Antibody variants against the PB1 domain of Arabidopsis auxin response factor 11

Target sequence: RSRIKVQMQGTAVGRAVDLTLLRSYDELIKELEKMFEIEGELSPKDKWAIVFTDDEGDRMLVGDDPWNEFCKMAKKLFIYPSDE

Starting antibody Fv: VH: EVQLVESGGGLVQPGGSLRLSCAASGFTFRVASMNWVRQAPGKGLEWVGEIDILPGNVTTHYAESVKGRFTISRDDSKNSLYLQMNSLKTEDTAVYYCARQTHDIFGGEFHPLGFSPWGQGTTVTVSS VL: DIVMTQTPLSLSVTPGQPASISCKSSQSLVNSYGFTFLNWVLQKPGQSPQRLIYEASNRSSGVPDRFSGSGSGTDFTLKISRVEAEDVGVYYCMQTRQNTTFGQGTKLEIK

Here is the predicted structure of the unmutated complex.
């Protein structure tokens, strides 16, 4: 799976990310921050959190799995406000 | 492997209390939406309630038949879901299952895709 | 609560023959995005329930392609094109648009 859809809570229009163009979670985070104009806000414990779902609809956290396994599993990403 | 294992079932008298546990493994419990469903002997499935943690808050909902008597809680540090049952009645006699809600994402929100997996169940018998 | 009504409540089918189960909801199960909140669940004898079909027509992983779901709005159908011995059990339709409710179940037996 090369291109996955990314949705942000409260945003009507989704985006797409080509995971084959990225090598790490750090690169993914920077790309997403740029894409949604939230630079520096996606790190754990900041304003926004990110989960993904696989083909079965299981919600999982970005970063818990090795990058290559994440790229195989991820179907869609969702960015939502962190609870503090 | 994704697993849900219920425990804590048993025999209890009417008016009594019981606490069921559901141990989760193989998935990210702390972002999962969880449900309890019961099945009385020889009967169909009856939803008991849910606890959801996304987006950004914890919500619970209960079937009318158990509202005010049952409480769903979770302990994310133990990957465990709980059902506290108070003021038990004979009609609460059932096998109790925990189940995980799955979701799709579109339109800026989650959409439920039904329950997968289900646990193996724990039996509660309410009898004098 | 959304009431889910299944027909028939019992089926006895010769192996290799088709089976069809109807499910009707008291309210529409389709939202403004076109999402359908209808699922099918199978409980085999002595086992816990398992998801069979989600969003009306999508098979869960490992479900054979002889199972198909269809329908819209308030009327839904589960079909088994050729019934096999391992298909015995109770089939439930289930909605997740509001607080979850199930149909009464349809018991499938081999004759």
């Amino acid at each position: 799976r090369s291109r996955i859809k990314v949705q942000m809570q409260g945003t009507a229009v989704g985006r797409a990310v080509d995971l084959t163009l990225l090598r790490s979670y750090d690169e993914l985070i920077k790309e997403l921050e740029k894409m949604f104009e939230i630079e520096g806000e996606l790190s754990p414990k900041d304003k926004w959190a990110i989960v993904f779902t696989d083909d079965e609809g299981d919600r999982m956290l970005v970063g818990d799995d090795p990058w290559n396994e994440f790229c195989k599993m991820a179907k869609k990403l969702f960015i939502y406000p962190s609870d503090e | 492997e994704v697993q849900l294992v219920e425990s804590g079932g048993g025999l209890v008298q009417p008016g009594g209390s019981l606490r069921l546990s559901c141990a989760a493994s193989g998935f990210t419990f702390r972002v999962a939406s969880m449900n309890w469903v019961r099945q009385a002997p020889g009967k169909g499935l009856e939803w008991v309630g849910e606890i959801d943690i996304l987006p950004g808050n914890v919500t619970t909902h209960y079937a009318e038949s158990v509202k005010g008597r049952f409480t769903i809680s979770r302990d994310d540090s133990k990957n465990s879901l709980y059902l506290q049952m108070n003021s038990l009645k004979t009609e609460d006699t059932a096998v109790y299952y925990c189940a995980r809600q799955t979701h799709d994402i579109f339109g800026g929100e989650f959409h439920p895709l039904g329950f997968s997996p289900w646990g193996q169940g724990t039996t509660v018998t309410v009898s004098s | 609560d959304i009431v889910m009504t299944q027909t028939p409540l019992s089926l006895s089918v010769t192996p290799g023959q088709p089976a069809s189960i109807s499910c009707k909801s008291s309210q529409s199960l389709v939202n403004s995005y076109g999402f359908t909140f209808l699922n099918w669940v199978l409980q085999k004898p002595g086992q816990s329930p398992q998801r069979l079909i989600y969003e009306a027509s999508n098979r869960s992983s490992g479900v054979p392609d002889r199972f198909s779901g269809s329908g819209s709005g308030t009327d839904f159908t589960l079909k088994i094109s050729r019934v096999e011995a391992e298909d015995v059990g109770v089939y439930y339709c289930m909605q997740t648009r509001q607080n979850t409710t199930f149909g009464q179940g349809t018991k499938l037996e081999i004759k």

The site lay mostly on the target's strands. Target R59 sat in the middle, with V51, L61, F78 and Y80 offering nonpolar surface and E56, D58 and K76 offering charges. The three heavy-chain CDRs made nearly all the contacts, while light-chain R51 formed a salt bridge with target E56. Numbering is sequential along each chain.

All structures and binding effects described here were computed, and none was measured. Each step was compared with the template, meaning the best design up to that point.

Step 1. Light-chain S61->N changed a CDR-L2 serine that only grazed target E56. With this mutation applied, binding to the target was predicted to be reduced, and the starting design remained the template. The variant could not be placed reliably on the target, and so faint an original contact does not explain the loss.

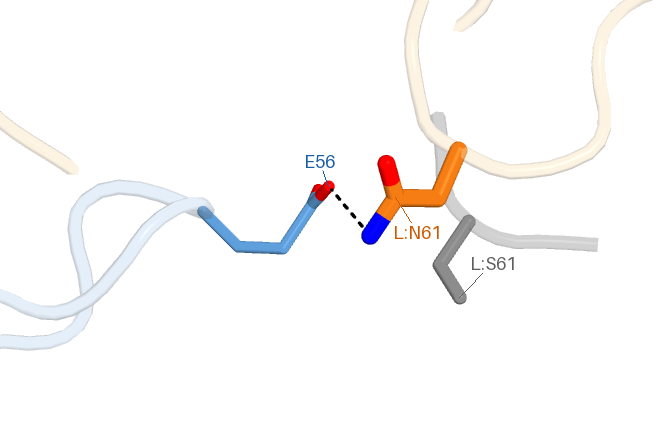
Light-chain S61->N beside target E56, with the old side chain in gray, the new one in orange and the target in blue. In every panel, a dashed line is a polar contact in that particular model; the discussion ignores those that don't recur across predictions.

Step 2. Heavy-chain D52->L replaced the CDR-H2 aspartate that formed a salt bridge with target R59. The predicted effect was much weaker binding, so the aspartate stayed. No dependable model of the complex emerged. Leucine is close to aspartate in size but has no charge, which suggests that the central arginine needed its acidic partner.

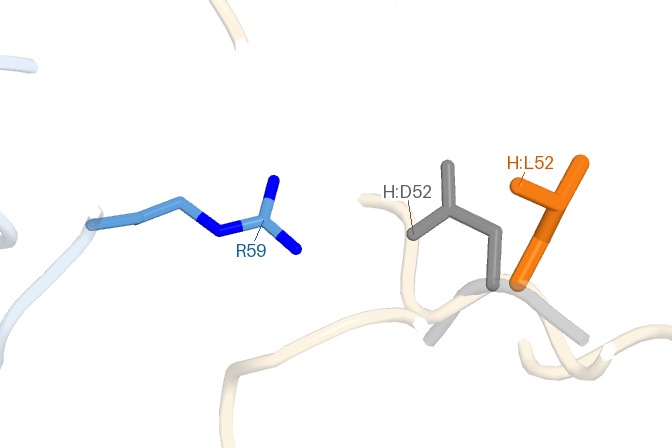
Heavy-chain D52->L with target R59.

Step 3. Heavy-chain L54->Y, N57->Y and H103->F came together. In CDR-H2, L54 had rested against target R59 and Y80, while N57 had no lasting contact. In CDR-H3, H103 had shared a backbone hydrogen bond with target G57. On this prediction, the combination would make binding far weaker, and it was dropped. Its binding geometry was uncertain. A tyrosine ring may have crowded the leucine's site, but the three effects could not be separated.

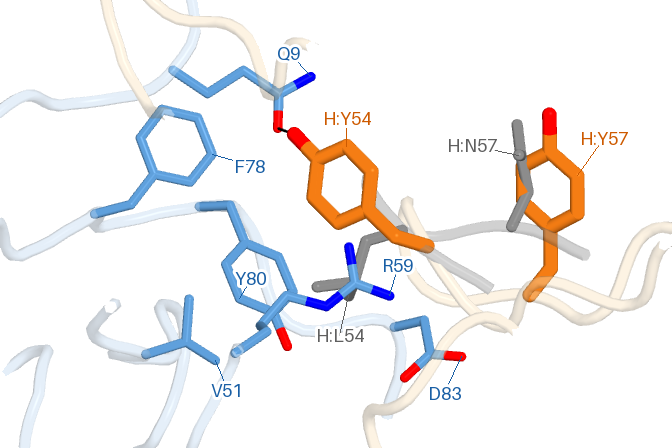
Heavy-chain L54->Y and N57->Y with target Q9, V51, R59, F78, Y80 and D83.

Step 4. Heavy-chain I105->F enlarged a CDR-H3 residue that nestled among target Q7, T53, K76 and F78 and made a backbone hydrogen bond to K76. Here the mutation lowered predicted binding sharply, and isoleucine was retained. The new contacts could not be assigned with confidence. Probably the recess suited a compact, branched side chain and could not take a broad, rigid ring.

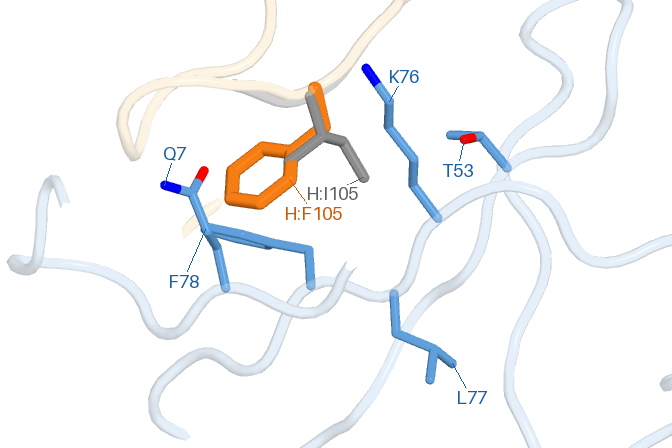
Heavy-chain I105->F among target Q7, T53, K76, L77 and F78.

Step 5. Heavy-chain G56->K, H103->R and F110->V were combined. G56 had brushed target Y80, P81 and D83, H103 had bonded to the backbone of target G57, and F110 had covered target V51, R59 and F78. With these applied, modelled binding was much reduced, and the template stood. No trustworthy pose was obtained. Losing the ring's nonpolar surface could have hurt, as could adding positive charge near target R59.

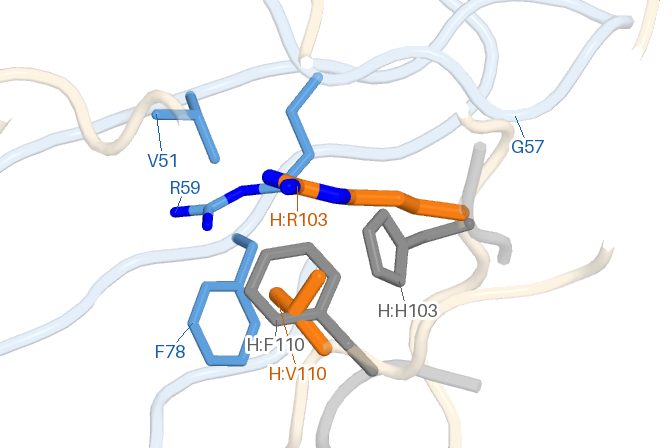
Heavy-chain H103->R and F110->V with target V51, G57, R59 and F78.

Step 6. Heavy-chain V31->D was paired with I105->L. V31, in CDR-H1, had lain against target R59 and L61, with a backbone hydrogen bond to R59, and I105 had sat among target Q7, T53, K76 and F78. The computed effect was far weaker binding, and neither mutation was kept. The modelled complex was unreliable. A carboxylate beside target L61 may have been costly, or leucine's different branching may have spoiled the isoleucine's fit.

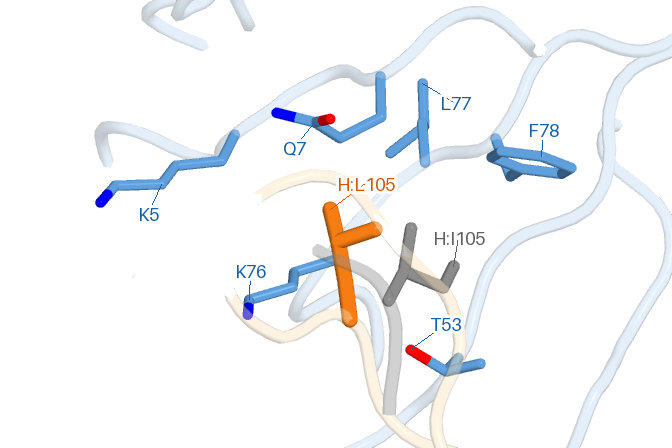
Heavy-chain I105->L, laid onto the template's pose, with target K5, Q7, T53, K76, L77 and F78.

Step 7. Heavy-chain R30->K preserved the charge of a CDR-H1 residue that leaned on target L61. On this prediction, lysine would make binding weaker, so arginine remained. Where the lysine settled was unclear. Positive charge alone was apparently not enough, and arginine's longer reach or flat guanidinium group may have mattered.

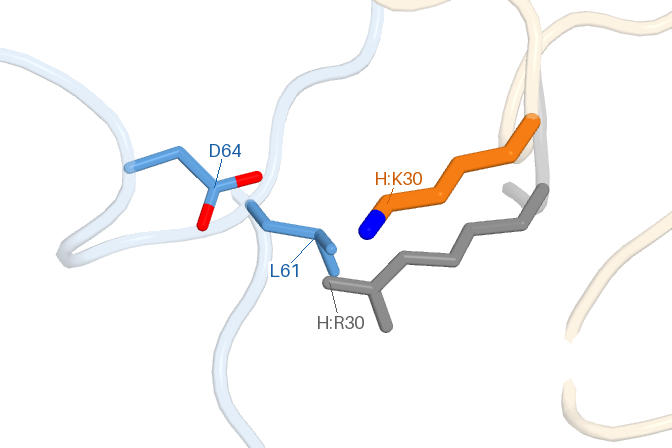
Heavy-chain R30->K with target L61 and D64.

Step 8. Heavy-chain V31->W put the largest side chain where valine had touched target R59 and L61 and made a backbone hydrogen bond to R59. Here the mutation greatly lowered computed binding and was discarded. There was no convincing pose to inspect. With the backbone held so close to the target, there was probably little room for an indole, and a preference for a small nonpolar residue would also fit step 6.

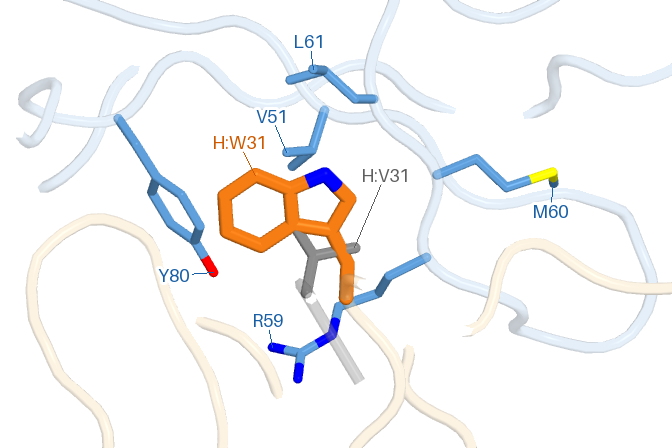
Heavy-chain V31->W with target V51, R59, M60, L61 and Y80.

Step 9. Heavy-chain T102->L changed a CDR-H3 threonine that rested on target G57. With leucine in place, binding was predicted to be enhanced, and this variant became the template. The leucine kept the contact with target G57 and extended it to D58. Glycine leaves the neighbouring backbone exposed, and a longer aliphatic side chain probably covered that surface more fully.

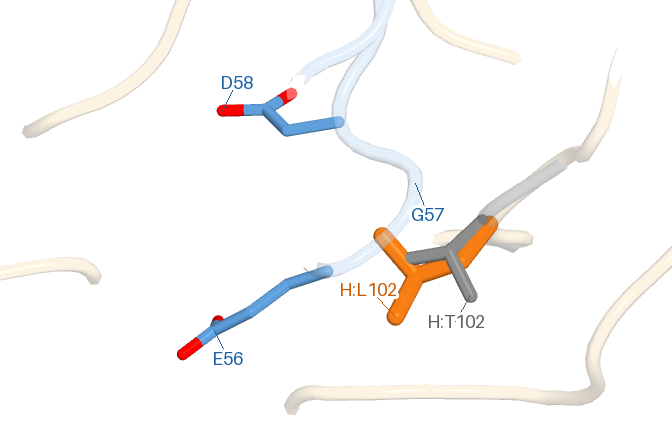
Heavy-chain T102->L with target E56, G57 and D58.

Step 10. Heavy-chain F110->Q exchanged the ring lying across target V51, R59 and F78 for a polar amide. The expected effect was weaker binding, so phenylalanine stayed. Glutamine hydrogen-bonded to target R59 and still met F78 but no longer reached V51, and heavy-chain P55 lost its contacts with target Q9 and Y80. The new hydrogen bond apparently did not repay the lost nonpolar packing.

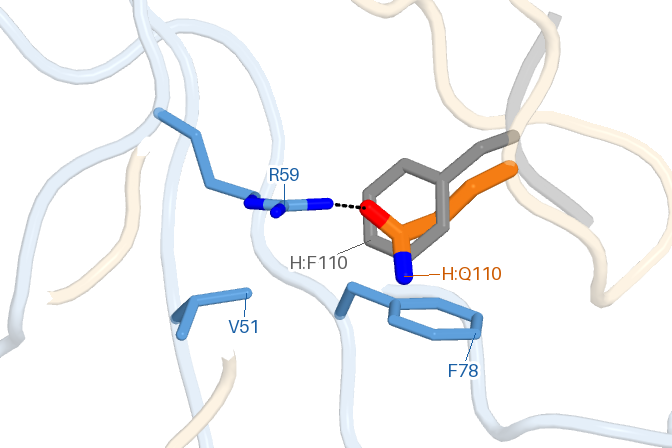
Heavy-chain F110->Q with target V51, R59 and F78.

Step 11. Heavy-chain G108->L added a side chain to a CDR-H3 glycine whose backbone hydrogen-bonded to target Q7. On this prediction, it would make binding much weaker, and it was not kept. Leucine touched target Q7 and A12, but the hydrogen bond was gone. Heavy-chain I105 gave up target Q7 and T53 while gaining L77, and heavy-chain L102 lost target D58. Making room for the side chain seems to have displaced the loop.

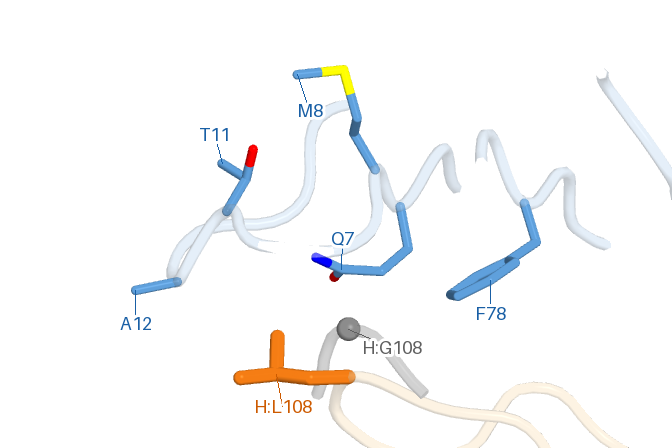
Heavy-chain G108->L with target Q7, M8, T11, A12 and F78.

Step 12. Heavy-chain T28->V, L54->V and G56->Y were made together. In the template, T28 of CDR-H1 lay against target M60 and L61, L54 met target V51, R59 and Y80, and G56 skimmed target Y80, P81 and D83. Here the set lowered predicted binding steeply and was dropped. Heavy-chain V28 kept the threonine's contacts, Y56 hydrogen-bonded to target Q9 and lay against Q9 and P81, and heavy-chain S33 gained a hydrogen bond to target R59. However, heavy-chain V54 reached only target R59, and heavy-chain P55 lost target Q9. The shorter side chain at position 54 is a plausible cause, though replacing the glycine could also have strained CDR-H2.

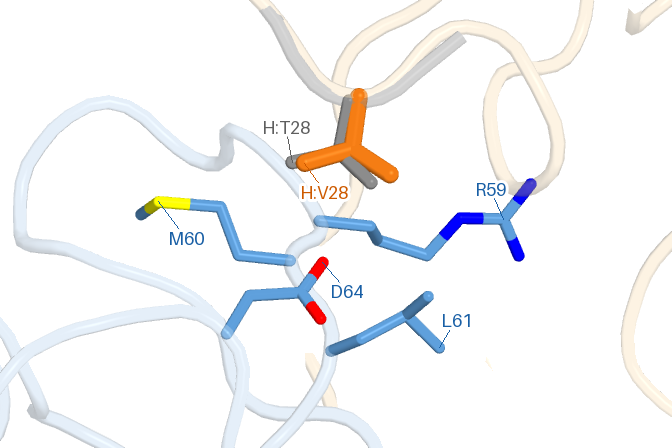
Heavy-chain T28->V with target R59, M60, L61 and D64.

Step 13. Heavy-chain S33->A, N57->R and H103->F altered all three heavy-chain CDRs. In the template, S33 was in marginal contact with target R59, N57 hydrogen-bonded to target D83, and H103 bonded to the backbone of target G57 while lying against R59. With these applied, modelled binding was enhanced, and all three entered the template. Alanine and phenylalanine reproduced their predecessors' contacts, and the new arginine found no consistent partner. Elsewhere, heavy-chain R100 gained a salt bridge with target E56, and heavy-chain T28 lost target M60. That bridge, or added positive charge near the target's acidic C-terminal end, may have helped, but no single mutation could be credited.

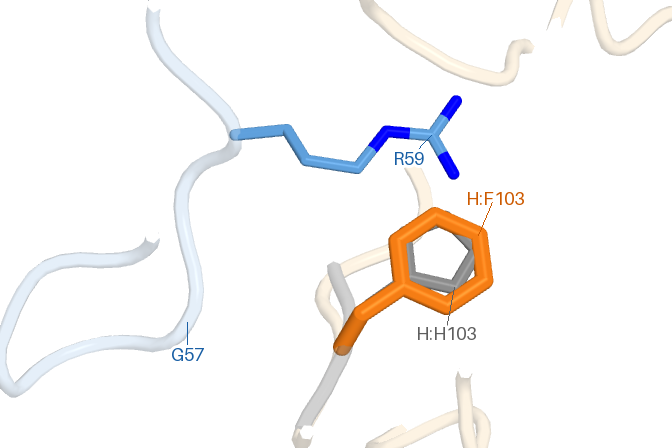
Heavy-chain H103->F with target G57 and R59.

Step 14. Heavy-chain F103->H restored the histidine, alongside H111->L, also in CDR-H3. F103 had held the backbone bond to target G57 and touched R59, whereas H111 had no regular contact with the target. The predicted effect was stronger binding, and both mutations were carried forward. Histidine made the same contacts as phenylalanine, and L111 did not engage the target either, so the contacts leave the gain unexplained. An effect on the loop's own conformation is possible.

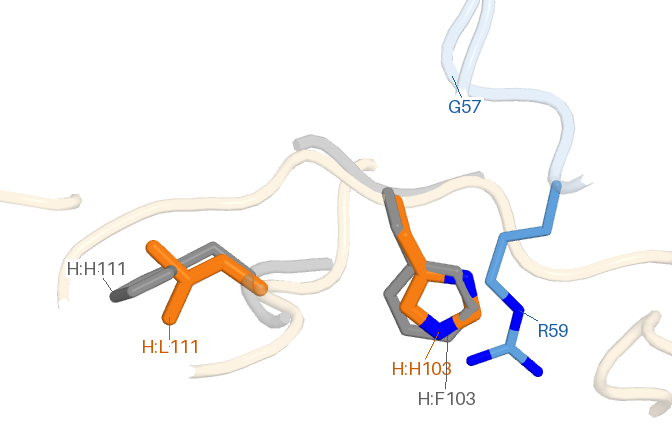
Heavy-chain F103->H and H111->L with target G57 and R59.

Step 15. Heavy-chain H103->F and F106->L were joined by light-chain Y33->D in CDR-L1. H103 had engaged target G57 and R59, F106 had just brushed target Q7, and Y33 had no persistent target contact. On this prediction, the set would make binding weaker, and the template stood. Contacts at all three positions were unchanged, but heavy-chain G108 lost a backbone hydrogen bond with target G10. A small shift in CDR-H3 may have been responsible, though which mutation caused it was unresolved.

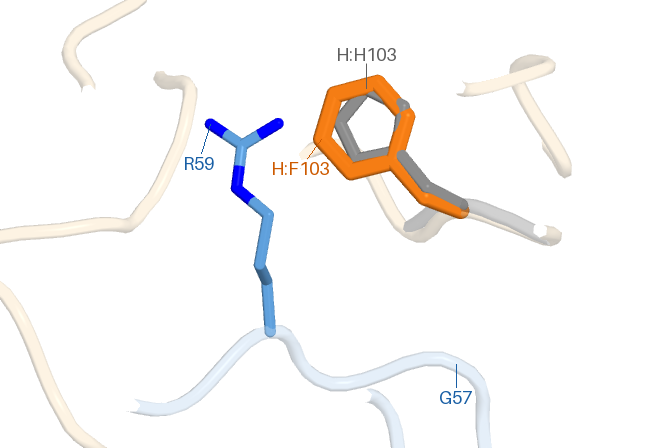
Heavy-chain H103->F beside target G57 and R59.

Step 16. Heavy-chain L102->Y, H103->S and E109->I all fell in CDR-H3. L102 had covered target G57 and D58, H103 had bonded to target G57 and leaned on R59, and E109 had grazed target F78. Here the mutations lowered expected binding severely, and none was retained. The variant had no well-defined pose. Tyrosine may have been too bulky against the target's backbone, or serine too short to support target R59, but neither was tested alone.

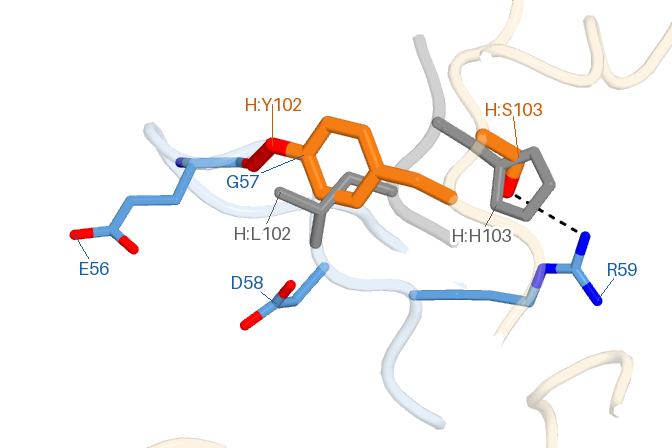
Heavy-chain L102->Y and H103->S with target E56, G57, D58 and R59.

Step 17. Heavy-chain L54->F replaced the leucine seated against target V51, R59 and Y80. With this applied, binding was predicted to be much reduced, and leucine stayed. Phenylalanine met the same residues, but heavy-chain L102 lost target D58, heavy-chain H103 lost target R59, and heavy-chain I105 picked up target L77. The larger ring seems to have shifted how CDR-H3 sat. A close fit for leucine would also agree with the tyrosine and valine variants of steps 3 and 12.

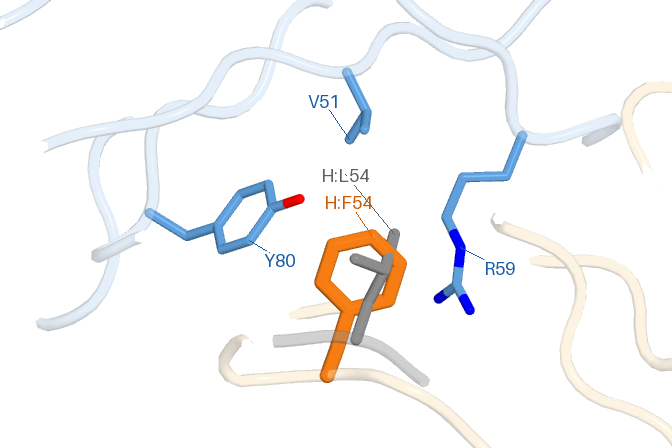
Heavy-chain L54->F with target V51, R59 and Y80.

The best design overall came from step 14 and was predicted to bind far better than the start, with a confidently modelled interface. It carried heavy-chain S33->A, N57->R, T102->L and H111->L.

Final antibody Fv: VH: EVQLVESGGGLVQPGGSLRLSCAASGFTFRVAAMNWVRQAPGKGLEWVGEIDILPGRVTTHYAESVKGRFTISRDDSKNSLYLQMNSLKTEDTAVYYCARQLHDIFGGEFLPLGFSPWGQGTTVTVSS VL: DIVMTQTPLSLSVTPGQPASISCKSSQSLVNSYGFTFLNWVLQKPGQSPQRLIYEASNRSSGVPDRFSGSGSGTDFTLKISRVEAEDVGVYYCMQTRQNTTFGQGTKLEIK

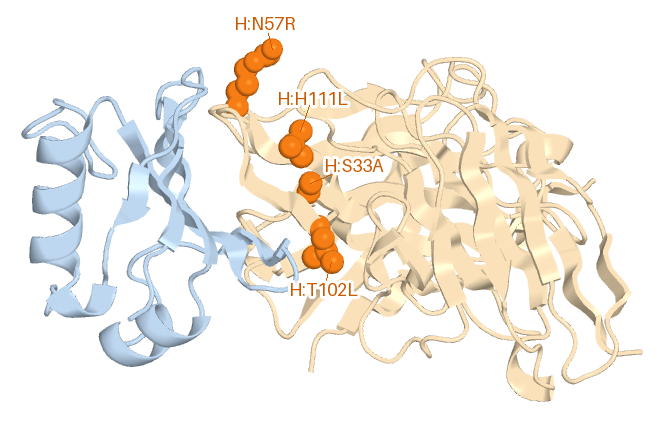
The whole final complex, with the target in pale blue, the antibody in pale orange and the side chains that differ from the start as orange spheres.

Against this target, the predictions favored a binder that surrounds target R59. Heavy-chain D52 supplied the opposite charge, while heavy-chain V31, L54 and F110 enclosed the arginine and covered the nearby target V51, L61, F78 and Y80. The preferred side chains were small and nonpolar at heavy-chain position 31, leucine-sized at 54 and aromatic at 110.

Along the rest of CDR-H3, the predictions favored leucine at 102 over target G57 and D58, isoleucine at 105 among target Q7, T53, K76 and F78, and glycine at 108, whose backbone bonded to target Q7, G10 and T11 in the final model. Heavy-chain position 103 held its backbone bond to target G57 with either histidine or phenylalanine, and the apparent preference for histidine rested on combined mutations.

Around this core, the final model paired heavy-chain R30 with target D64, heavy-chain R57 with target E84, heavy-chain R100 with target D58, and heavy-chain D104 with target K76. Of these positions only 30 was mutated alone, and arginine was favored over lysine. The predictions argued against removing the acid at heavy-chain 52, placing rings at 31, 54 or 105, adding bulk at 108, and trading the ring at 110 for a polar contact.